Q: What is the target, and where does the binder sit?

A: It is a STAS/SEC14 domain-containing protein from Candidatus Zambryskibacteria, possibly a single domain of it. The binder, a nanobody, is modelled against a mostly helical site that mixes hydrophobic and charged side chains. Every structure and binding effect here is a computed prediction, not a measurement.

Q: The target sequence is: MTEGETDLRVNVGADDVVNVTIGGDLIMENLSQFTEWTENLKKTIKETFLKKNKKVLVLADISGLRKYDSEVMVQLATTMRENEPYVFRNATYGGSQYVKMAEDVVAALSGRNNLKSFKTREEALNWLTEESS

The starting nanobody, our first parent, is: QVQLVESGGGLVRTGGSLRLSCAASGSVANILLVKWYRQAPGLQREWIATILRNDRAAYASSVEGRFTGSRENEETVYLYLNNLEPEDTAVYYCEVLIYSTARVYWGQGTQVTVSS

Numbering is sequential along each chain, not by an antibody scheme. What does p.Leu97Glu do?

A: Leu97, in the binder's CDR3 loop, rests against target Val74. The mutant is predicted to bind far more weakly, and the parent stays. No reliable pose emerges, probably because burying a carboxylate against a hydrophobic surface is costly.

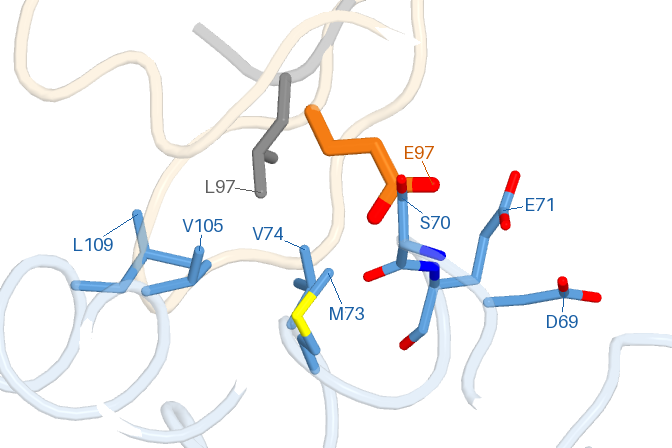
The p.Leu97Glu mutant is laid onto the parent's pose, with the old side chain gray, the new one orange and target residues, including Val74 and Leu109, blue. The close-ups each come from a single predicted structure, whose polar contacts are dashed; the text goes by what most predictions agree on, which may be fewer bonds.

Q: What about p.Ala102Lys, also in CDR3?

A: Ala102 only grazes target Val74 and Leu109. Predicted affinity is essentially unchanged, so the substitution is dropped. Lysine reaches target Arg81 and Leu109, but the nearby like charge may offset the added packing.

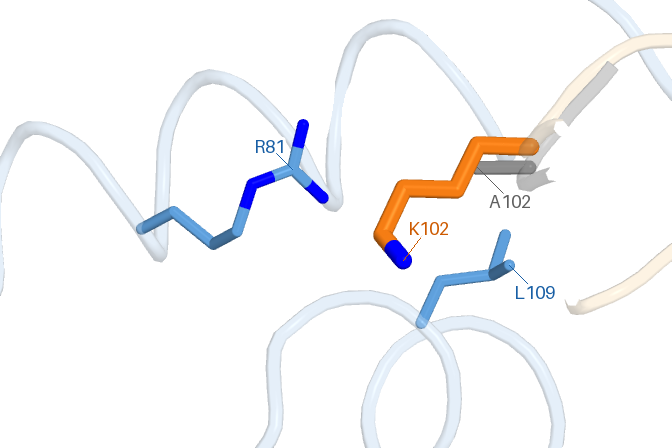
The p.Ala102Lys substitution is shown with target Arg81 and Leu109.

Q: And p.Ala58Ser in CDR2?

A: Ala58 lies against target Tyr98. This mutant ranks better and becomes the parent. Serine touches the same ring, so the contacts do not explain the gain; a small hydroxyl may simply suit this spot.

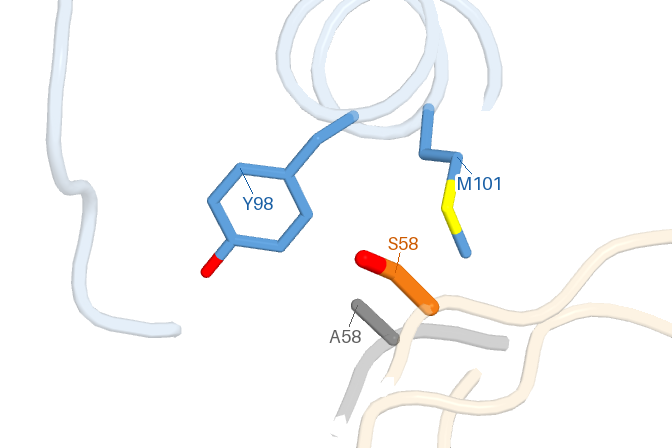
The p.Ala58Ser substitution is shown with target Tyr98 and Met101.

Q: How does p.Arg56Asn + p.Glu95Arg fare?

A: Arg56 in CDR2 leans on target Met101 and forms a salt bridge with Asp104. Glu95 in CDR3 hydrogen-bonds to target Ser70, close to the like-charged Glu71. Predicted affinity is far lower, and the parent stays. The mutant has no dependable pose. Losing both polar links may outweigh any relief of repulsion, though neither substitution can be blamed individually.

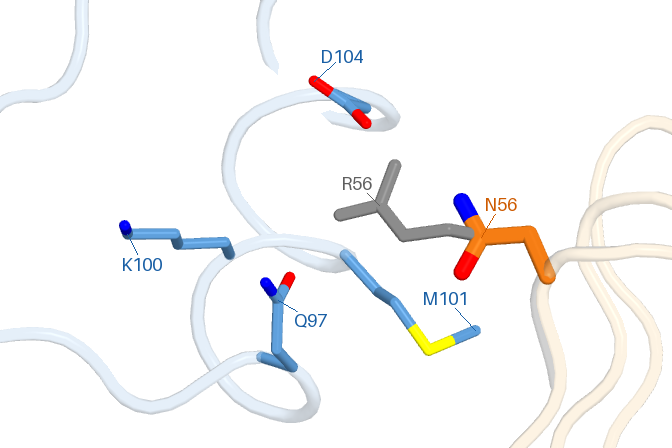
The p.Arg56Asn substitution is laid onto the parent's pose near target Met101 and Asp104.

Q: What happens with p.Leu32Val in CDR1?

A: Leu32 nestles against target Ala108 and Leu109. The mutant ranks far worse and is set aside. Its placement is uncertain; valine is still hydrophobic, but is probably too short to reach this patch.

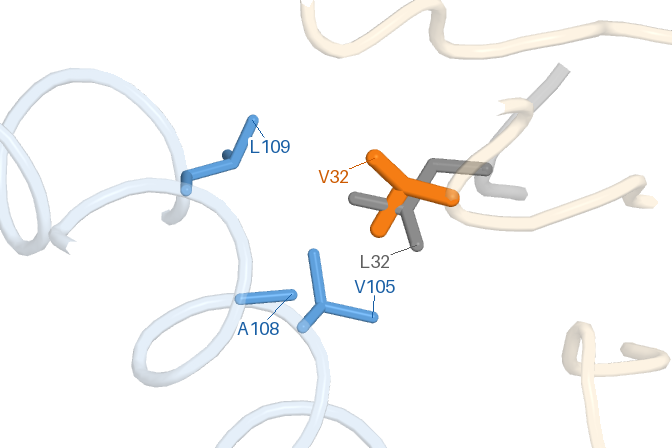
The p.Leu32Val substitution is shown with target Val105, Ala108 and Leu109.

Q: What does p.Leu97Lys do?

A: In the current parent, Leu97 contacts target Leu109. Binding is predicted to be much weaker, so leucine stays. As with glutamate, no convincing pose forms, suggesting that this hydrophobic spot rejects charge of either sign.

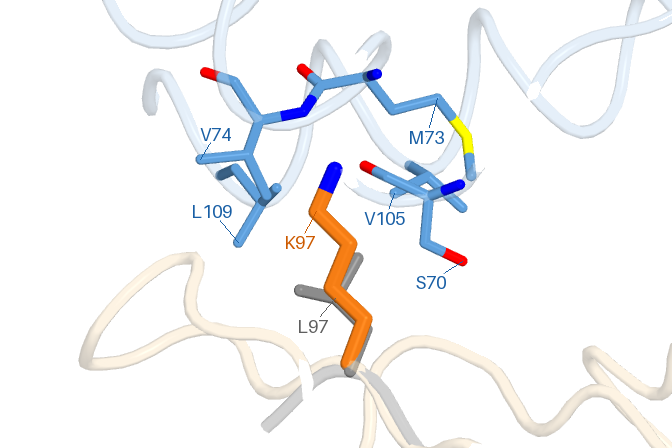
The p.Leu97Lys mutant is laid onto the parent's pose near target Val74 and Leu109.

Q: And p.Leu33Val in CDR1?

A: Leu33 sits against target Met73 and Val105. Predicted affinity is far lower with valine, and the parent is kept. The complex cannot be modelled with confidence. Valine branches close to the backbone and may leave a gap where leucine reaches both partners.

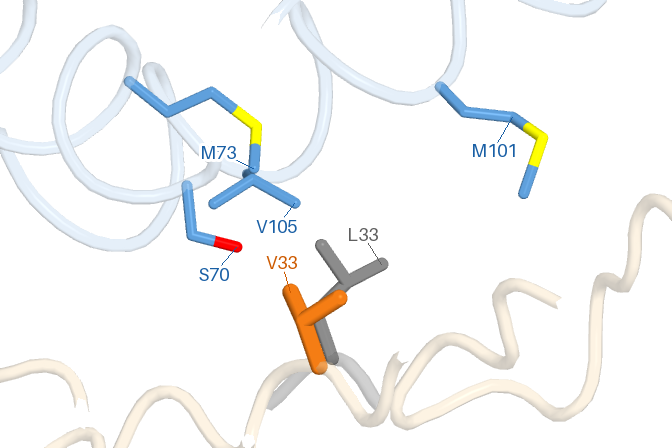
The p.Leu33Val substitution is shown with target Met73 and Val105.

Q: How about p.Arg56Ile?

A: Arg56 pairs its charge with target Asp104 while lying along Met101. The mutant ranks worse and is not kept. Isoleucine only brushes Met101 and cannot form a salt bridge, so arginine's length and charge both seem useful.

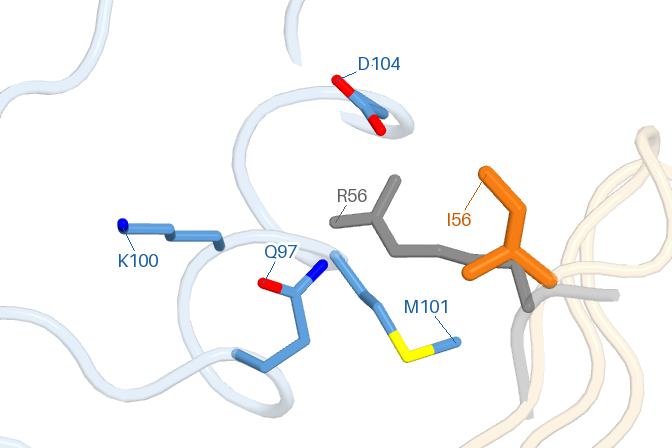
The p.Arg56Ile substitution is shown with target Met101 and Asp104.

Q: What comes of p.Leu97Val?

A: Leu97 again starts against target Leu109. This mutant ranks about level with the parent, which stays. Valine keeps the Leu109 contact. Taken with the glutamate and lysine results, this suggests that hydrophobicity matters more here than exact length.

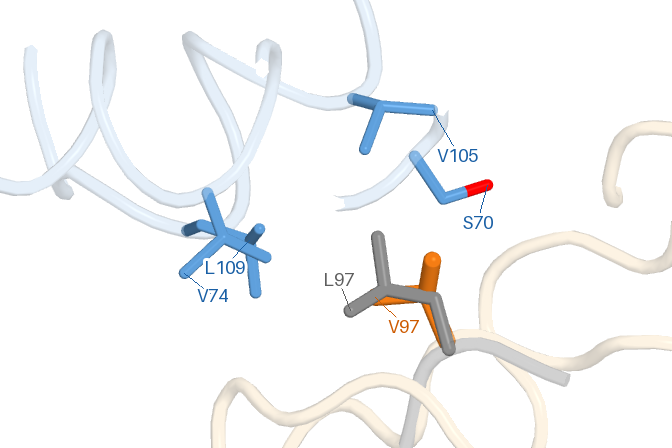
The p.Leu97Val substitution is shown with target Val74 and Leu109.

Q: What about p.Lys35Gln + p.Val104Tyr?

A: Lys35 in CDR1 hydrogen-bonds to the backbone of target Tyr68, and the binder's Val104 in CDR3 touches target Ser70 and Glu71. The mutant is predicted to bind far more weakly, so neither substitution is kept. No trustworthy pose remains. Glutamine may miss the backbone, tyrosine may crowd the helix, or both.

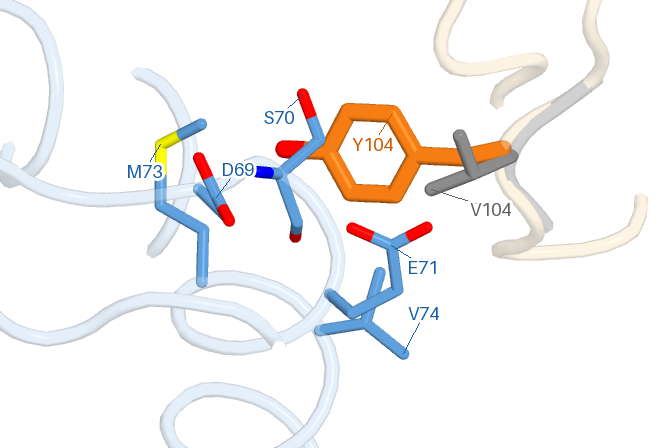
The p.Val104Tyr substitution is laid onto the parent's pose near target Ser70 and Glu71.

Q: And p.Tyr99Leu in CDR3?

A: Tyr99 rests on target Ala108. Predicted affinity is higher, and this mutant becomes the parent, with Ser58 retained. Leucine touches both Ala108 and Leu109 of the target, and probably fits that aliphatic patch better than a large ring with a hydroxyl.

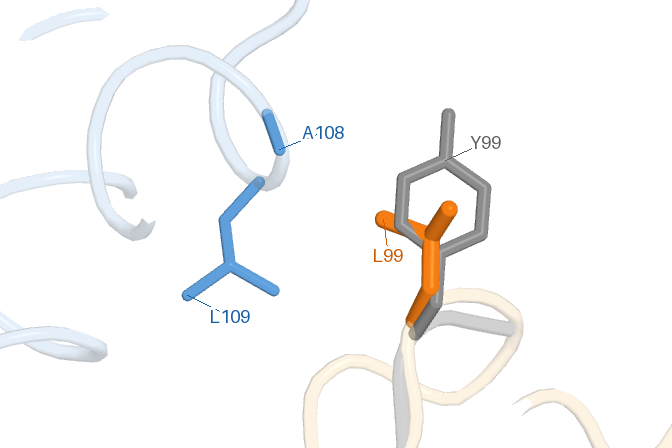
The p.Tyr99Leu substitution is shown with target Ala108 and Leu109.

Q: How does p.Leu33Val + p.Lys35Ile compare?

A: Leu33 contacts target Met73 and Val105, while Lys35 bonds to the target's Tyr68 backbone. The pair ranks far worse, leaving the parent in place. There is no reliable pose. Isoleucine's side chain cannot make the hydrogen bond, but p.Leu33Val is already very damaging alone, so this says little about position 35.

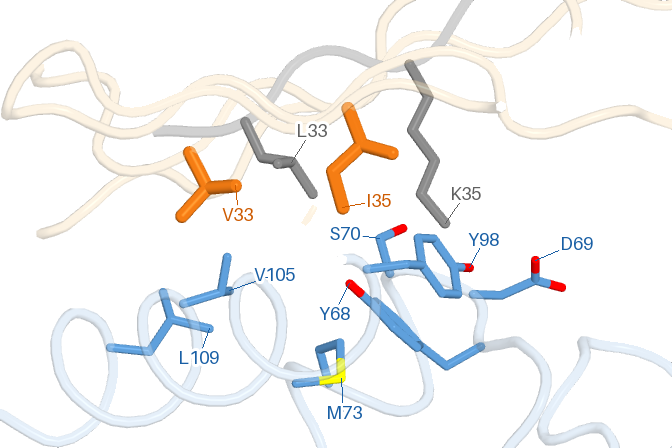
The p.Leu33Val + p.Lys35Ile substitutions are shown with target Tyr68, Met73 and Val105.

Q: What does p.Leu52Val do in CDR2?

A: Leu52 lies against target Met101 and Asp104. The mutant is predicted to bind more weakly and is dropped. Valine keeps Met101 but trades Asp104 for Val105. Elsewhere, binder Ser58 gains target Met101 and binder Leu97 gains target Val74, while binder Leu99 loses target Ala108. The smaller side chain may let the interface settle into a poorer fit.

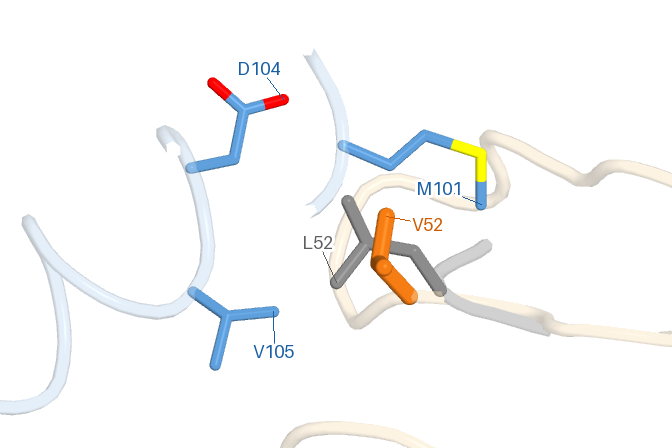
The p.Leu52Val substitution is shown with target Met101, Asp104 and Val105.

Q: And p.Thr50Met + p.Leu52Tyr, both in CDR2?

A: Thr50 touches target Tyr98 and Met101, and Leu52 touches target Met101 and Asp104. This mutant is predicted to bind more tightly and becomes the parent. Met50 keeps threonine's partners, and Tyr52 keeps leucine's while adding target Val105, though binder Leu99 loses target Ala108. The larger side chains may fill the space around Met101 more fully, but this mutant cannot apportion the credit.

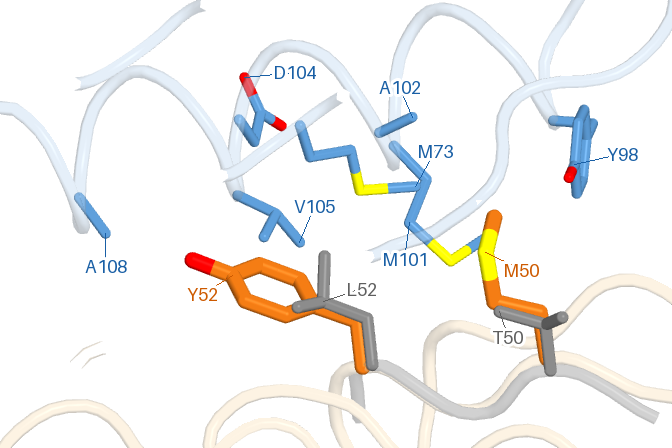
The p.Thr50Met + p.Leu52Tyr substitutions are shown with target Tyr98, Met101, Asp104 and Val105.

Q: What happens with p.Met50Thr, which restores threonine while keeping Tyr52?

A: Met50 lies against target Tyr98 and Met101. Predicted affinity is far lower without it, so methionine stays. Threonine makes no stable target contact, the binder's framework Trp47 loses target Tyr98, and Tyr52 loses target Asp104. Since threonine is tolerated beside Leu52, the likely reading is that Tyr52 depends on methionine's support. Whether Met50 would help without Tyr52 is untested.

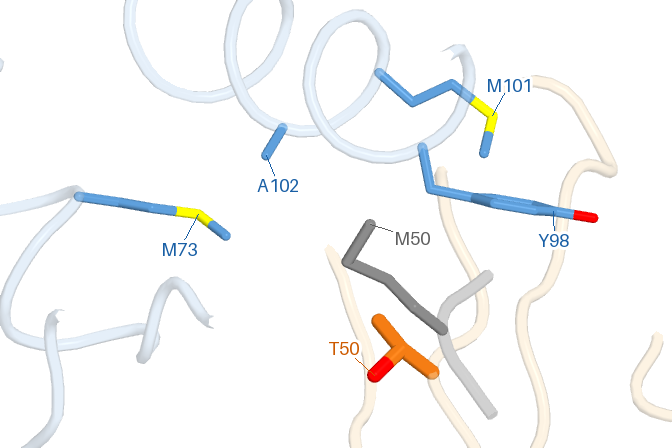
The p.Met50Thr substitution is shown with target Tyr98 and Met101.

Q: Which design ranks best overall?

A: The one carrying p.Thr50Met + p.Leu52Tyr + p.Ala58Ser + p.Tyr99Leu. It ranks far better than the start and its interface is confidently predicted, although real binding is unknown. Its sequence is: QVQLVESGGGLVRTGGSLRLSCAASGSVANILLVKWYRQAPGLQREWIAMIYRNDRASYASSVEGRFTGSRENEETVYLYLNNLEPEDTAVYYCEVLILSTARVYWGQGTQVTVSS

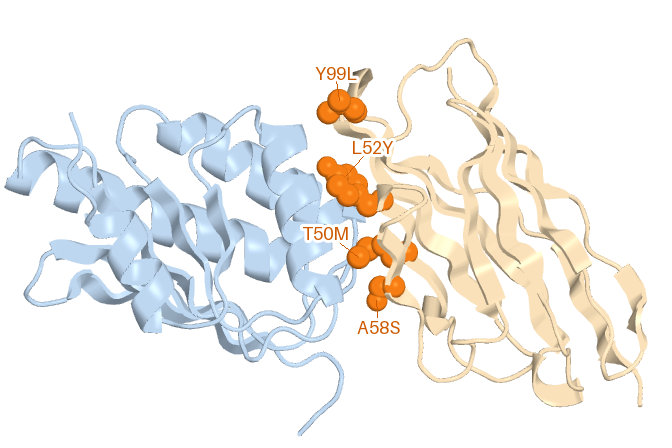
The whole final complex is shown with the target pale blue, the binder pale orange and the side chains that differ from the start as orange spheres.

Q: So what does this target want from a binder?

A: The predictions favor hydrophobic cover for target Met73, Val105, Ala108 and Leu109. That means leucine's reach at binder positions 32 and 33, leucine or valine at 97, and leucine over tyrosine at 99. Around target Tyr98 and Met101, they favor binder Met50 and Tyr52 together, with serine at 58.

The favored polar links are binder Arg56 to target Asp104, binder Lys35 to the target's Tyr68 backbone, and binder Glu95 to target Ser70. The evidence for Lys35 and Glu95, as for keeping binder Val104 small, is less direct, because each changes only in double mutants.

The predictions argue against shortening binder positions 32, 33 or 52 to valine, placing a charge at 97, giving up the salt bridge at 56, or pairing Tyr52 with threonine at 50.